# Nanobody variants against a Bacteroidota K Homology domain-containing protein

The starting design is a nanobody (VHH) with no reliably predicted position on its target, a K Homology domain-containing protein from Bacteroidota. Every structure and outcome here comes from computational prediction, and none is measured in a laboratory.

Target sequence, possibly a single domain: MKQSEIKVNIIGGHLDIFLSHRQDEIDSKIIKSDEILIHGNPEGLKSLAKLLIQIADLNQEKTDAKSLPLGAREHLHLIPNIELSKSSIEVIIGRLDAKGTGDFYDRFIPREL

Starting design: QVQLVESGGGMVQPGGSLRLSCAASGFTFRRAAMSWVRRAPGKGPEWVSTIYSLSGYTDYADSVKGRFTISRDNAKNTLYLQMNSLKPEDTALYYCAKGNQLLSNGIEYWGQGTQVTVSS

Co-folded model of the target and the binder:
Amino acid sequence: MKQSEIKVNIIGGHLDIFLSHRQDEIDSKIIKSDEILIHGNPEGLKSLAKLLIQIADLNQEKTDAKSLPLGAREHLHLIPNIELSKSSIEVIIGRLDAKGTGDFYDRFIPREL
Amino acid sequence: QVQLVESGGGMVQPGGSLRLSCAASGFTFRRAAMSWVRRAPGKGPEWVSTIYSLSGYTDYADSVKGRFTISRDNAKNTLYLQMNSLKPEDTALYYCAKGNQLLSNGIEYWGQGTQVTVSS
């Protein structure tokens, strides 16, 4: 019953995804920045790409309402020591567009051109 | 093993307030994204709100923005929904919902629900 819709083995190879906290000094000012590094061997990177394509291609409007209610967004969790290396952080990959409305999160600010 | 037990529902007049609680057990609560979902009479499930574990980020359906606030207490394994300025349209069975922590789509577990009735 539970996990009947799970595609548990799509991630293969090795993925190492982690946060890097940088601090630089420029003109006597402290500049702080964060980076996400996505490393993998070829199989790992290809498996991640396949997962990204699958979530991008998902028709949320046709997903079962018990699994994805109106207004919800599809997301997947990649967990350290399961899909990801022990050295990774927890990663969530999700859609911006809500089922039904297509609305994005309030926090989303599009890039400037 | 996963248990989600909602409480705090009841009958309230329009404009009133209620606070829902969901006691969670059987999983690592602090690592799960948690949602409220409601089902009005004769209708399918409708997403209300989600709170994420990593960022503490919250999001809401347009119909409840500014009126409802989702929160969590990871020390007590408890999810909350503060509902203010209630409308008759908010009448529904409210479910606590746990997202899947594996590579999968959507909601994995539901509670039994707690009834909220808004009527004069």

Numbering runs sequentially along each chain and follows no antibody scheme. All mutations lie in the binder's recognition loops, CDR1 to CDR3. Each candidate is made from, and compared with, the running best, which is initially the starting design.

## 1. p.Leu54Tyr

Leu54 lies in CDR2, and its partners on the target are uncertain. What does a larger, aromatic side chain do here?

Result: Predicted affinity is about the same, and the mutation is not kept. The binder's placement remains unsettled.

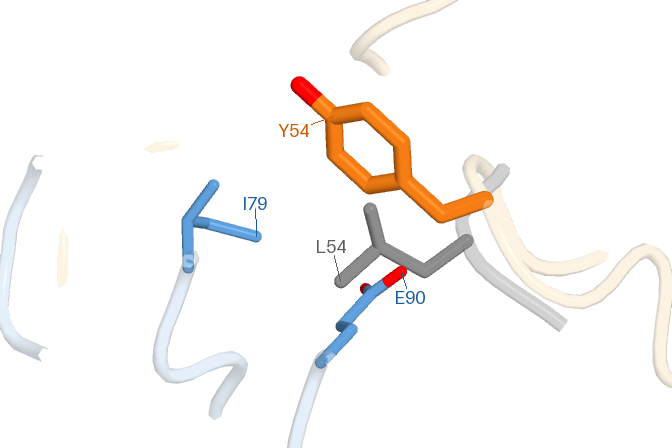
Close-up of p.Leu54Tyr with the old binder overlaid on the new pose: old side chain gray, new one orange, and target Ile79 and Glu90 blue. These views use one predicted model apiece and draw its polar contacts as dashes; the text counts only contacts that most of the models share.

## 2. p.Leu54Lys

What if the same hydrophobic leucine becomes a flexible, positively charged lysine?

Result: Predicted affinity falls. Neither version docks reliably, so no contact explains the loss.

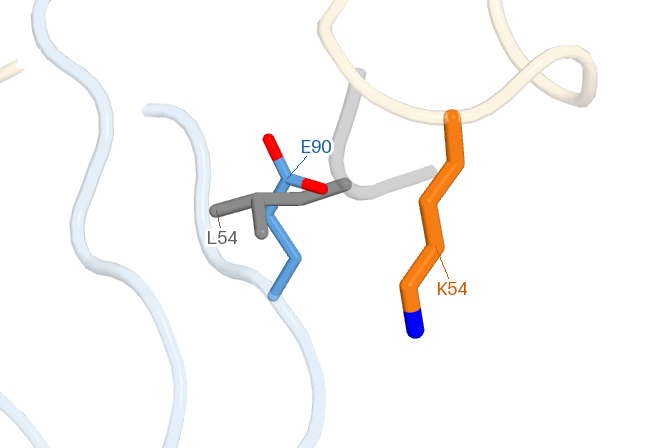
Overlay for p.Leu54Lys, with target Glu90.

## 3. p.Tyr57Asp

Tyr57, also in CDR2, has no established partner. How does a short acid compare with its ring?

Result: The mutation is computed to be unfavorable. Lost aromatic surface or added charge could be responsible, but the pose is too uncertain to tell.

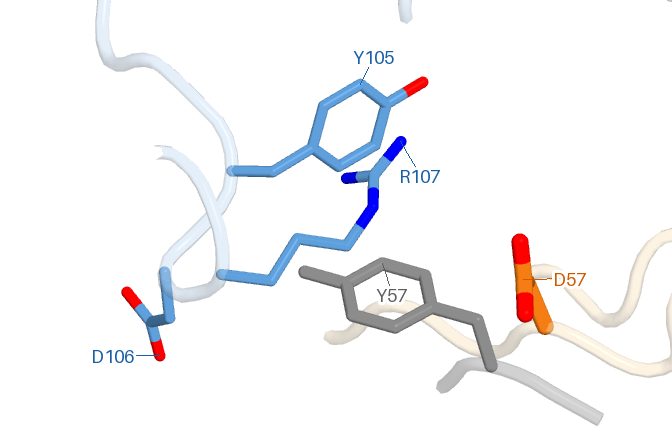
The p.Tyr57Asp site, with target Tyr105, Asp106 and Arg107.

## 4. p.Ser104Arg

Ser104 is a small CDR3 residue whose contacts are undefined. What follows from a long, positive arginine?

Result: Predicted affinity is essentially unchanged, and the pose stays unresolved. Serine is retained.

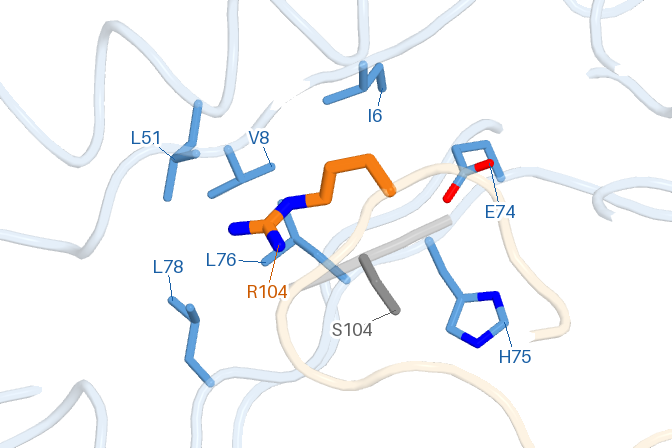
View of p.Ser104Arg, with target residues including Glu74, His75 and Leu76.

## 5. p.Arg31Lys

Arg31 in CDR1 has no dependable contacts. Does it matter whether arginine or lysine supplies its positive charge?

Result: The exchange is computed to be roughly neutral, as might suit such similar residues. Placement is still uncertain, and arginine stays.

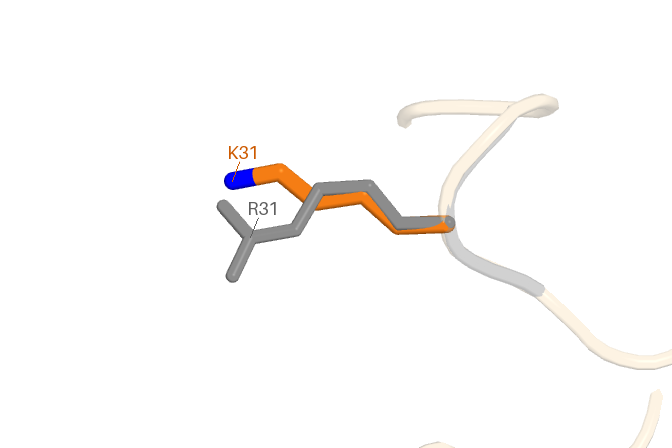
Overlay for p.Arg31Lys, with no target residue near enough to draw.

## 6. p.Tyr57Ile

With the partners of binder Tyr57 unknown, how does a branched, hydrophobic isoleucine fare in its place?

Result: Predicted affinity is lower, with no trustworthy pose to explain it. Isoleucine is uncharged, so charge alone cannot account for the losses at this position.

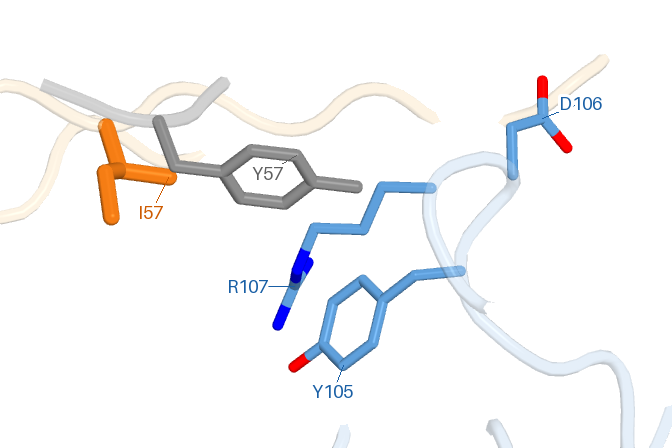
The p.Tyr57Ile site, with target Tyr105, Asp106 and Arg107.

## 7. p.Tyr57Glu

Glutamate carries a negative charge farther from the backbone than aspartate does. What happens when it replaces the same tyrosine?

Result: Predicted affinity falls, and the contacts remain undetermined.

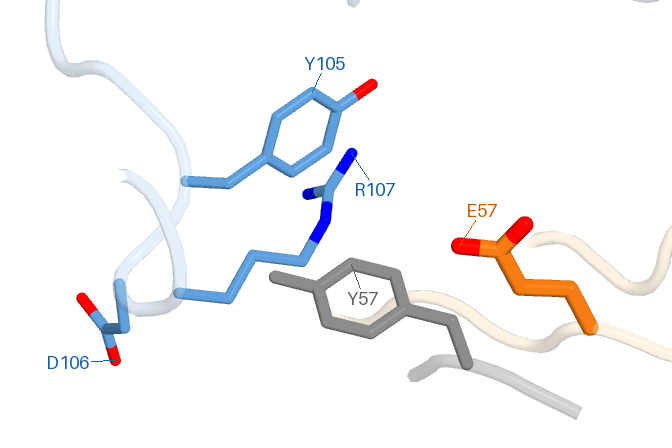
View of p.Tyr57Glu, with target Tyr105, Asp106 and Arg107.

## 8. p.Tyr57Asn

Asparagine is neutral and, like tyrosine, can form hydrogen bonds. How does it do at binder position 57?

Result: It is computed to be unfavorable, again without a settled pose. Acidic, aliphatic and neutral polar replacements all rank below tyrosine, which suggests that its large aromatic side chain matters.

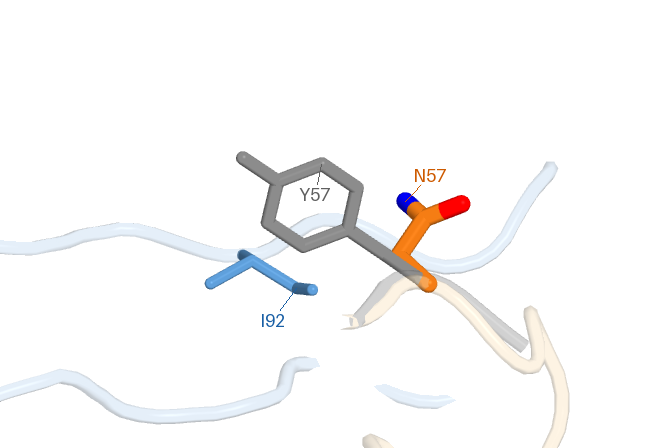
Overlay for p.Tyr57Asn, with target Ile92.

## 9. p.Asn105Val

Asn105 in CDR3 has no assignable contacts. What is the effect of trading its polar amide for a compact, hydrophobic valine?

Result: Predicted affinity rises, and this candidate becomes the running best. The binder now takes a defined pose, with the Val105 backbone hydrogen-bonded to target Glu74. Valine's side chain cannot make that bond, so it may help indirectly, by restricting the loop's shape or by being easier to bury.

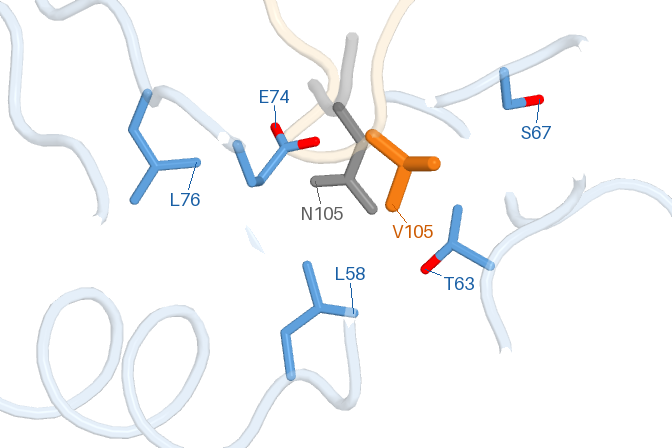
The p.Asn105Val site, with target residues including Ser67, Glu74 and Leu76.

## 10. p.Ser53Asn

In the new running best, Ser53 of CDR2 hydrogen-bonds to Glu90 in a target loop. What does a larger polar residue do there?

Result: Predicted affinity is lower, and the pose becomes uncertain again. Serine's short reach may suit a spacing that the amide cannot match.

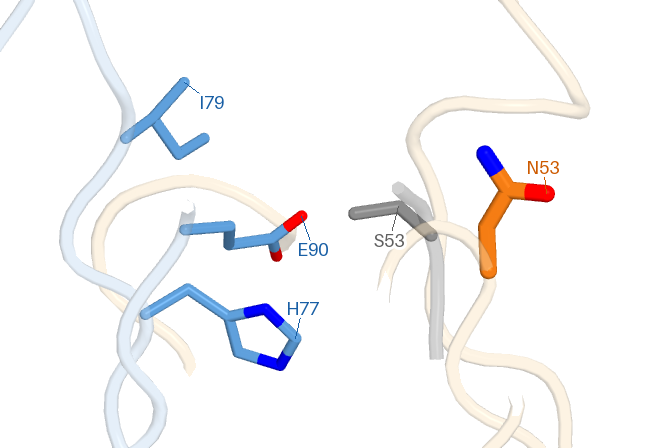
View of p.Ser53Asn, with target His77, Ile79 and Glu90.

## 11. p.Tyr52Asn

Tyr52 in CDR2 rests against target strand residues His75, His77 and Ile92, and hydrogen-bonds to His75. How does asparagine compare?

Result: The mutation is computed to be unfavorable, and the binder loses its defined placement. A small amide probably cannot cover the strand surface as the ring does.

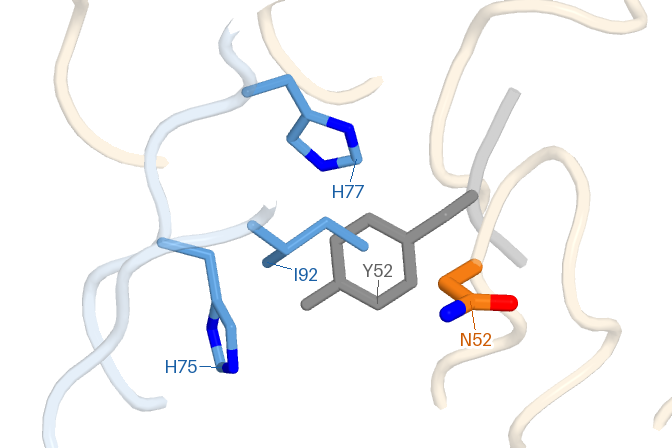
The p.Tyr52Asn site, with target His75, His77 and Ile92.

## 12. p.Leu103Phe

Leu103 in CDR3 only grazes target Asn9. What happens when it becomes an aromatic phenylalanine?

Result: Predicted affinity is higher, and Phe103 joins Val105 in the running best. The new residue lies against target Val8, Glu74 and Leu76. Binder Leu102 and Ser104 gain backbone-to-backbone hydrogen bonds with target His77 and His75, respectively, while binder Arg31 meets target Ile82. The ring plausibly fills space that leucine leaves open, seating CDR3 along the target strand.

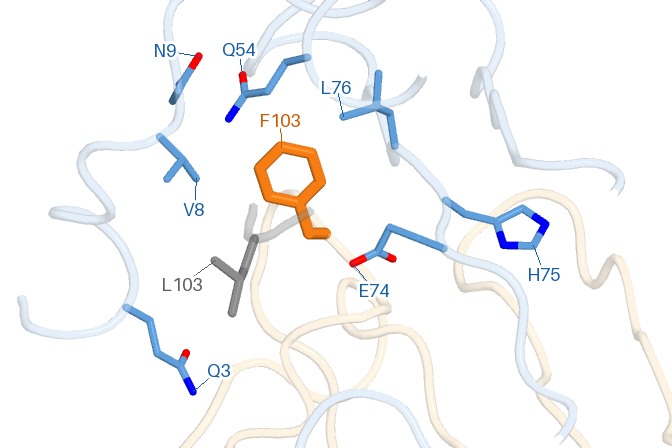
View of p.Leu103Phe, with target residues including Val8, Asn9, Glu74 and Leu76.

## 13. p.Asp59Leu

Asp59 in CDR2 touches target Tyr105 and hydrogen-bonds to it. How does leucine, similarly branched but nonpolar, perform?

Result: Predicted affinity falls. Leu59 still touches the tyrosine but cannot hydrogen-bond to it, and binder Ser104 loses its backbone pairing with target His75. Contact alone seems a poor substitute for the polar bond.

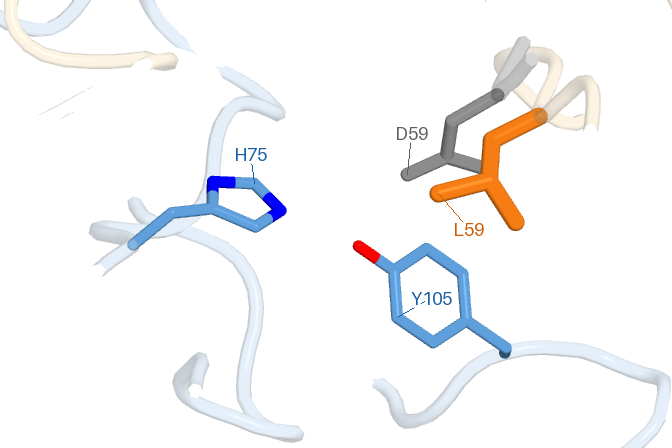
The p.Asp59Leu site, with target His75 and Tyr105.

## 14. p.Gly106Gln

Gly106 in CDR3 makes only glancing contact with target loop residues Ser67 and Glu74. What does adding a long, neutral polar side chain do?

Result: Predicted affinity rises sharply, and Gln106 is carried forward with Phe103 and Val105. It hydrogen-bonds to target Ser67 and Glu74 and nestles against Leu68 and Glu74. An amide both donates and accepts hydrogen bonds, which likely suits this partly polar loop.

Shifts elsewhere may contribute. Binder Pro45 meets target Pro69, binder Phe103 reaches target Ile55, and binder Gln101 bonds to target Glu83. Meanwhile, binder Tyr52 lets go of target His75, and binder Ile107 no longer leans on target Ser67.

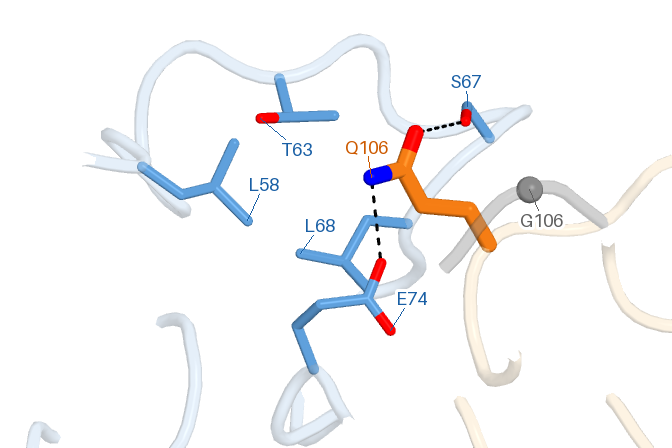
View of p.Gly106Gln, with target residues including Ser67, Leu68 and Glu74.

## 15. p.Ser104Arg

Binder Ser104 now hydrogen-bonds through its backbone to target Glu74 and His75. It also touches target His77, and its hydroxyl bonds to the His75 backbone. What does arginine do in this setting?

Result: Predicted affinity is far lower. Arg104 contacts target Leu76 and His77, but serine's hydrogen bonds are gone. Binder Pro45 and Tyr57 also lose contacts, and Gln101 loses its bond to target Glu83. The same mutation is roughly neutral in candidate 4, perhaps because that design has no settled interface to disrupt.

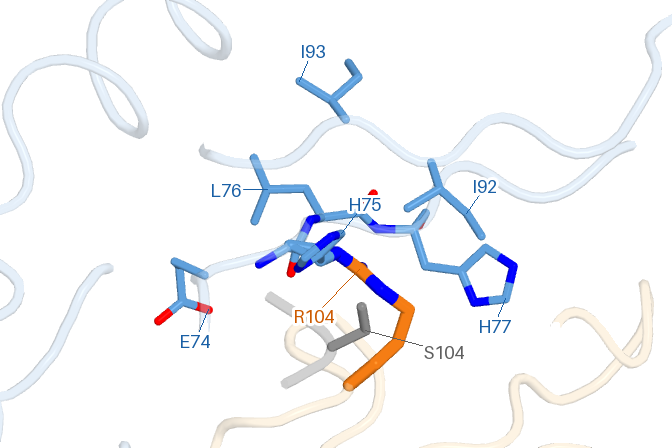
The p.Ser104Arg site, with target residues including Glu74, His75, Leu76 and His77.

## 16. p.Ser104His

Histidine is shorter than arginine and usually uncharged. How does it fare in place of binder Ser104, beside target Glu74, His75 and His77?

Result: The mutation is computed to be strongly unfavorable. His104 merely brushes target Glu74, and binder Leu102 loses both its contact with target Leu51 and its backbone pairing with His77. Both bulky replacements cost a great deal, suggesting that serine's small size and hydroxyl let CDR3 lie close to the strand.

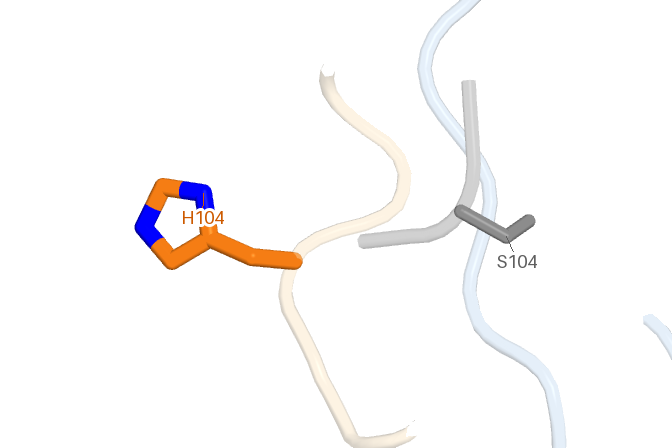
Overlay for p.Ser104His, with no target residue close enough to show.

## 17. p.Leu102Arg

Leu102 in CDR3 sits against Leu51 of a target helix and Leu76 of the strand, and pairs its backbone with target His77. What follows from a positive arginine here?

Result: Predicted affinity falls. Arg102 contacts target Ile82 and forms a salt bridge with Glu83, but leaves the leucines, and the His77 pairing passes to binder Phe103. The salt bridge apparently does not repay the lost hydrophobic contact and the shifted loop.

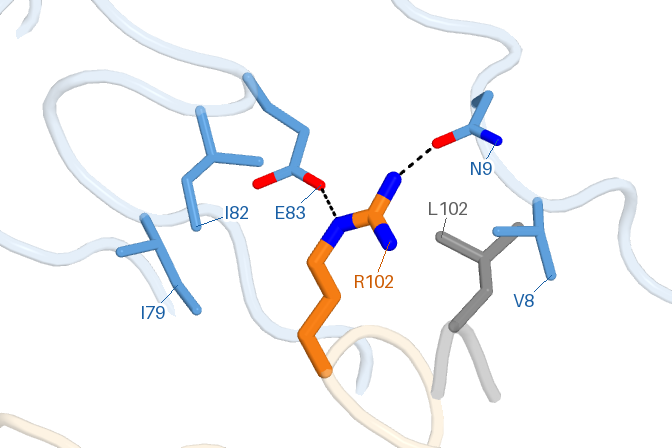
Overlay for p.Leu102Arg, with target residues including Ile79, Ile82 and Glu83.

## 18. p.Asp59Ser

Binder Asp59 still touches and hydrogen-bonds to target Tyr105. How does a smaller, uncharged serine compare?

Result: Predicted affinity is lower. Ser59 makes no consistent target contact, binder Ser104 loses its side-chain bond to target His75, and binder Gln106 parts from target Leu68. Together with the leucine result, this suggests that position 59 needs both reach and hydrogen-bonding ability.

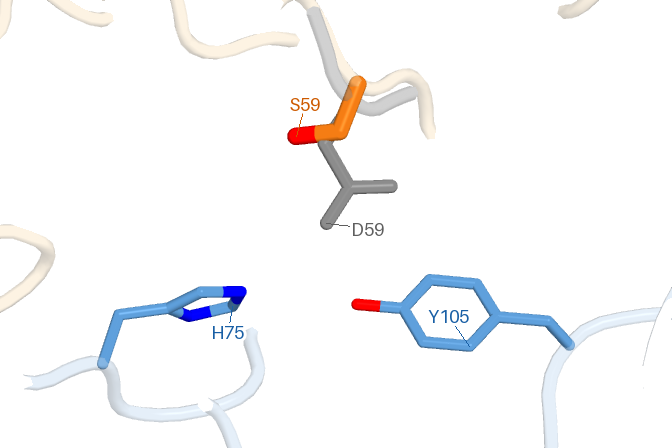
View of p.Asp59Ser, with target His75 and Tyr105.

## 19. p.Leu102Tyr

What happens when binder Leu102, which contacts target Leu51 and Leu76 and pairs with His77, becomes a larger, aromatic tyrosine?

Result: The change is computed to be unfavorable. Tyr102 keeps target Leu51, reaches Val8 and hydrogen-bonds to Gln54, but loses Leu76 and the His77 pairing. As with arginine, new side-chain contacts seem to come at the expense of the fit along the strand.

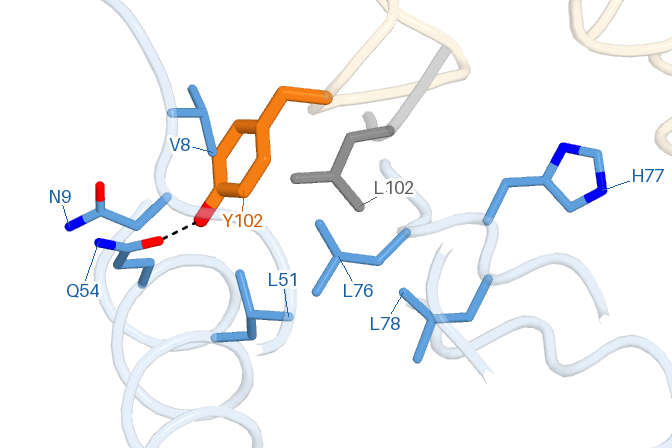
The p.Leu102Tyr site, with target residues including Val8, Leu51, Gln54 and Leu76.

## The best design and what the predictions favor

The best design overall is candidate 14, p.Leu103Phe/p.Asn105Val/p.Gly106Gln. Its predicted affinity is far higher than the starting design's, and its interface is modelled with confidence.

Final sequence: QVQLVESGGGMVQPGGSLRLSCAASGFTFRRAAMSWVRRAPGKGPEWVSTIYSLSGYTDYADSVKGRFTISRDNAKNTLYLQMNSLKPEDTALYYCAKGNQLFSVQIEYWGQGTQVTVSS

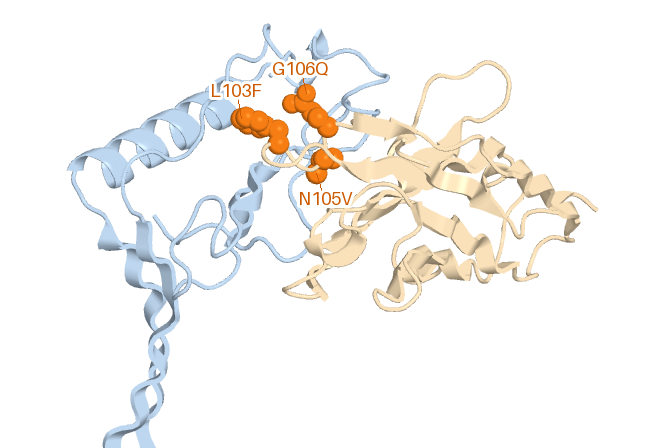
The whole final complex, with the target pale blue, the binder pale orange and the side chains of p.Leu103Phe/p.Asn105Val/p.Gly106Gln as orange spheres.

The predictions favor a CDR3 that pairs its backbone with the target strand at His75 and His77. Binder position 102 suits leucine, against target Leu51 and Leu76, and position 103 suits an aromatic ring, against target Gln54, Ile55, Glu74 and Leu76. A small serine is preferred at 104, and a compact hydrophobic valine at 105, beside target Leu68, Glu74 and His75. At 106, glutamine bridges target Ser67 and Glu74 and gives the largest predicted gain.

In CDR2, the favored residues are tyrosines at 52 and 57 against target Ile92, a small serine at 53, and an aspartate at 59 that bonds to target Tyr105. Binder framework residues Val37, Pro45, Trp47 and Trp110 meet the target loop from Ala65 to Ala72, although no candidate tests them.

The changes to avoid, according to the predictions, are removing those CDR2 rings, enlarging position 53, giving up the hydrogen bond at 59, trading leucine's fit at 102 for new polar contacts and, above all, putting a bulky side chain at 104.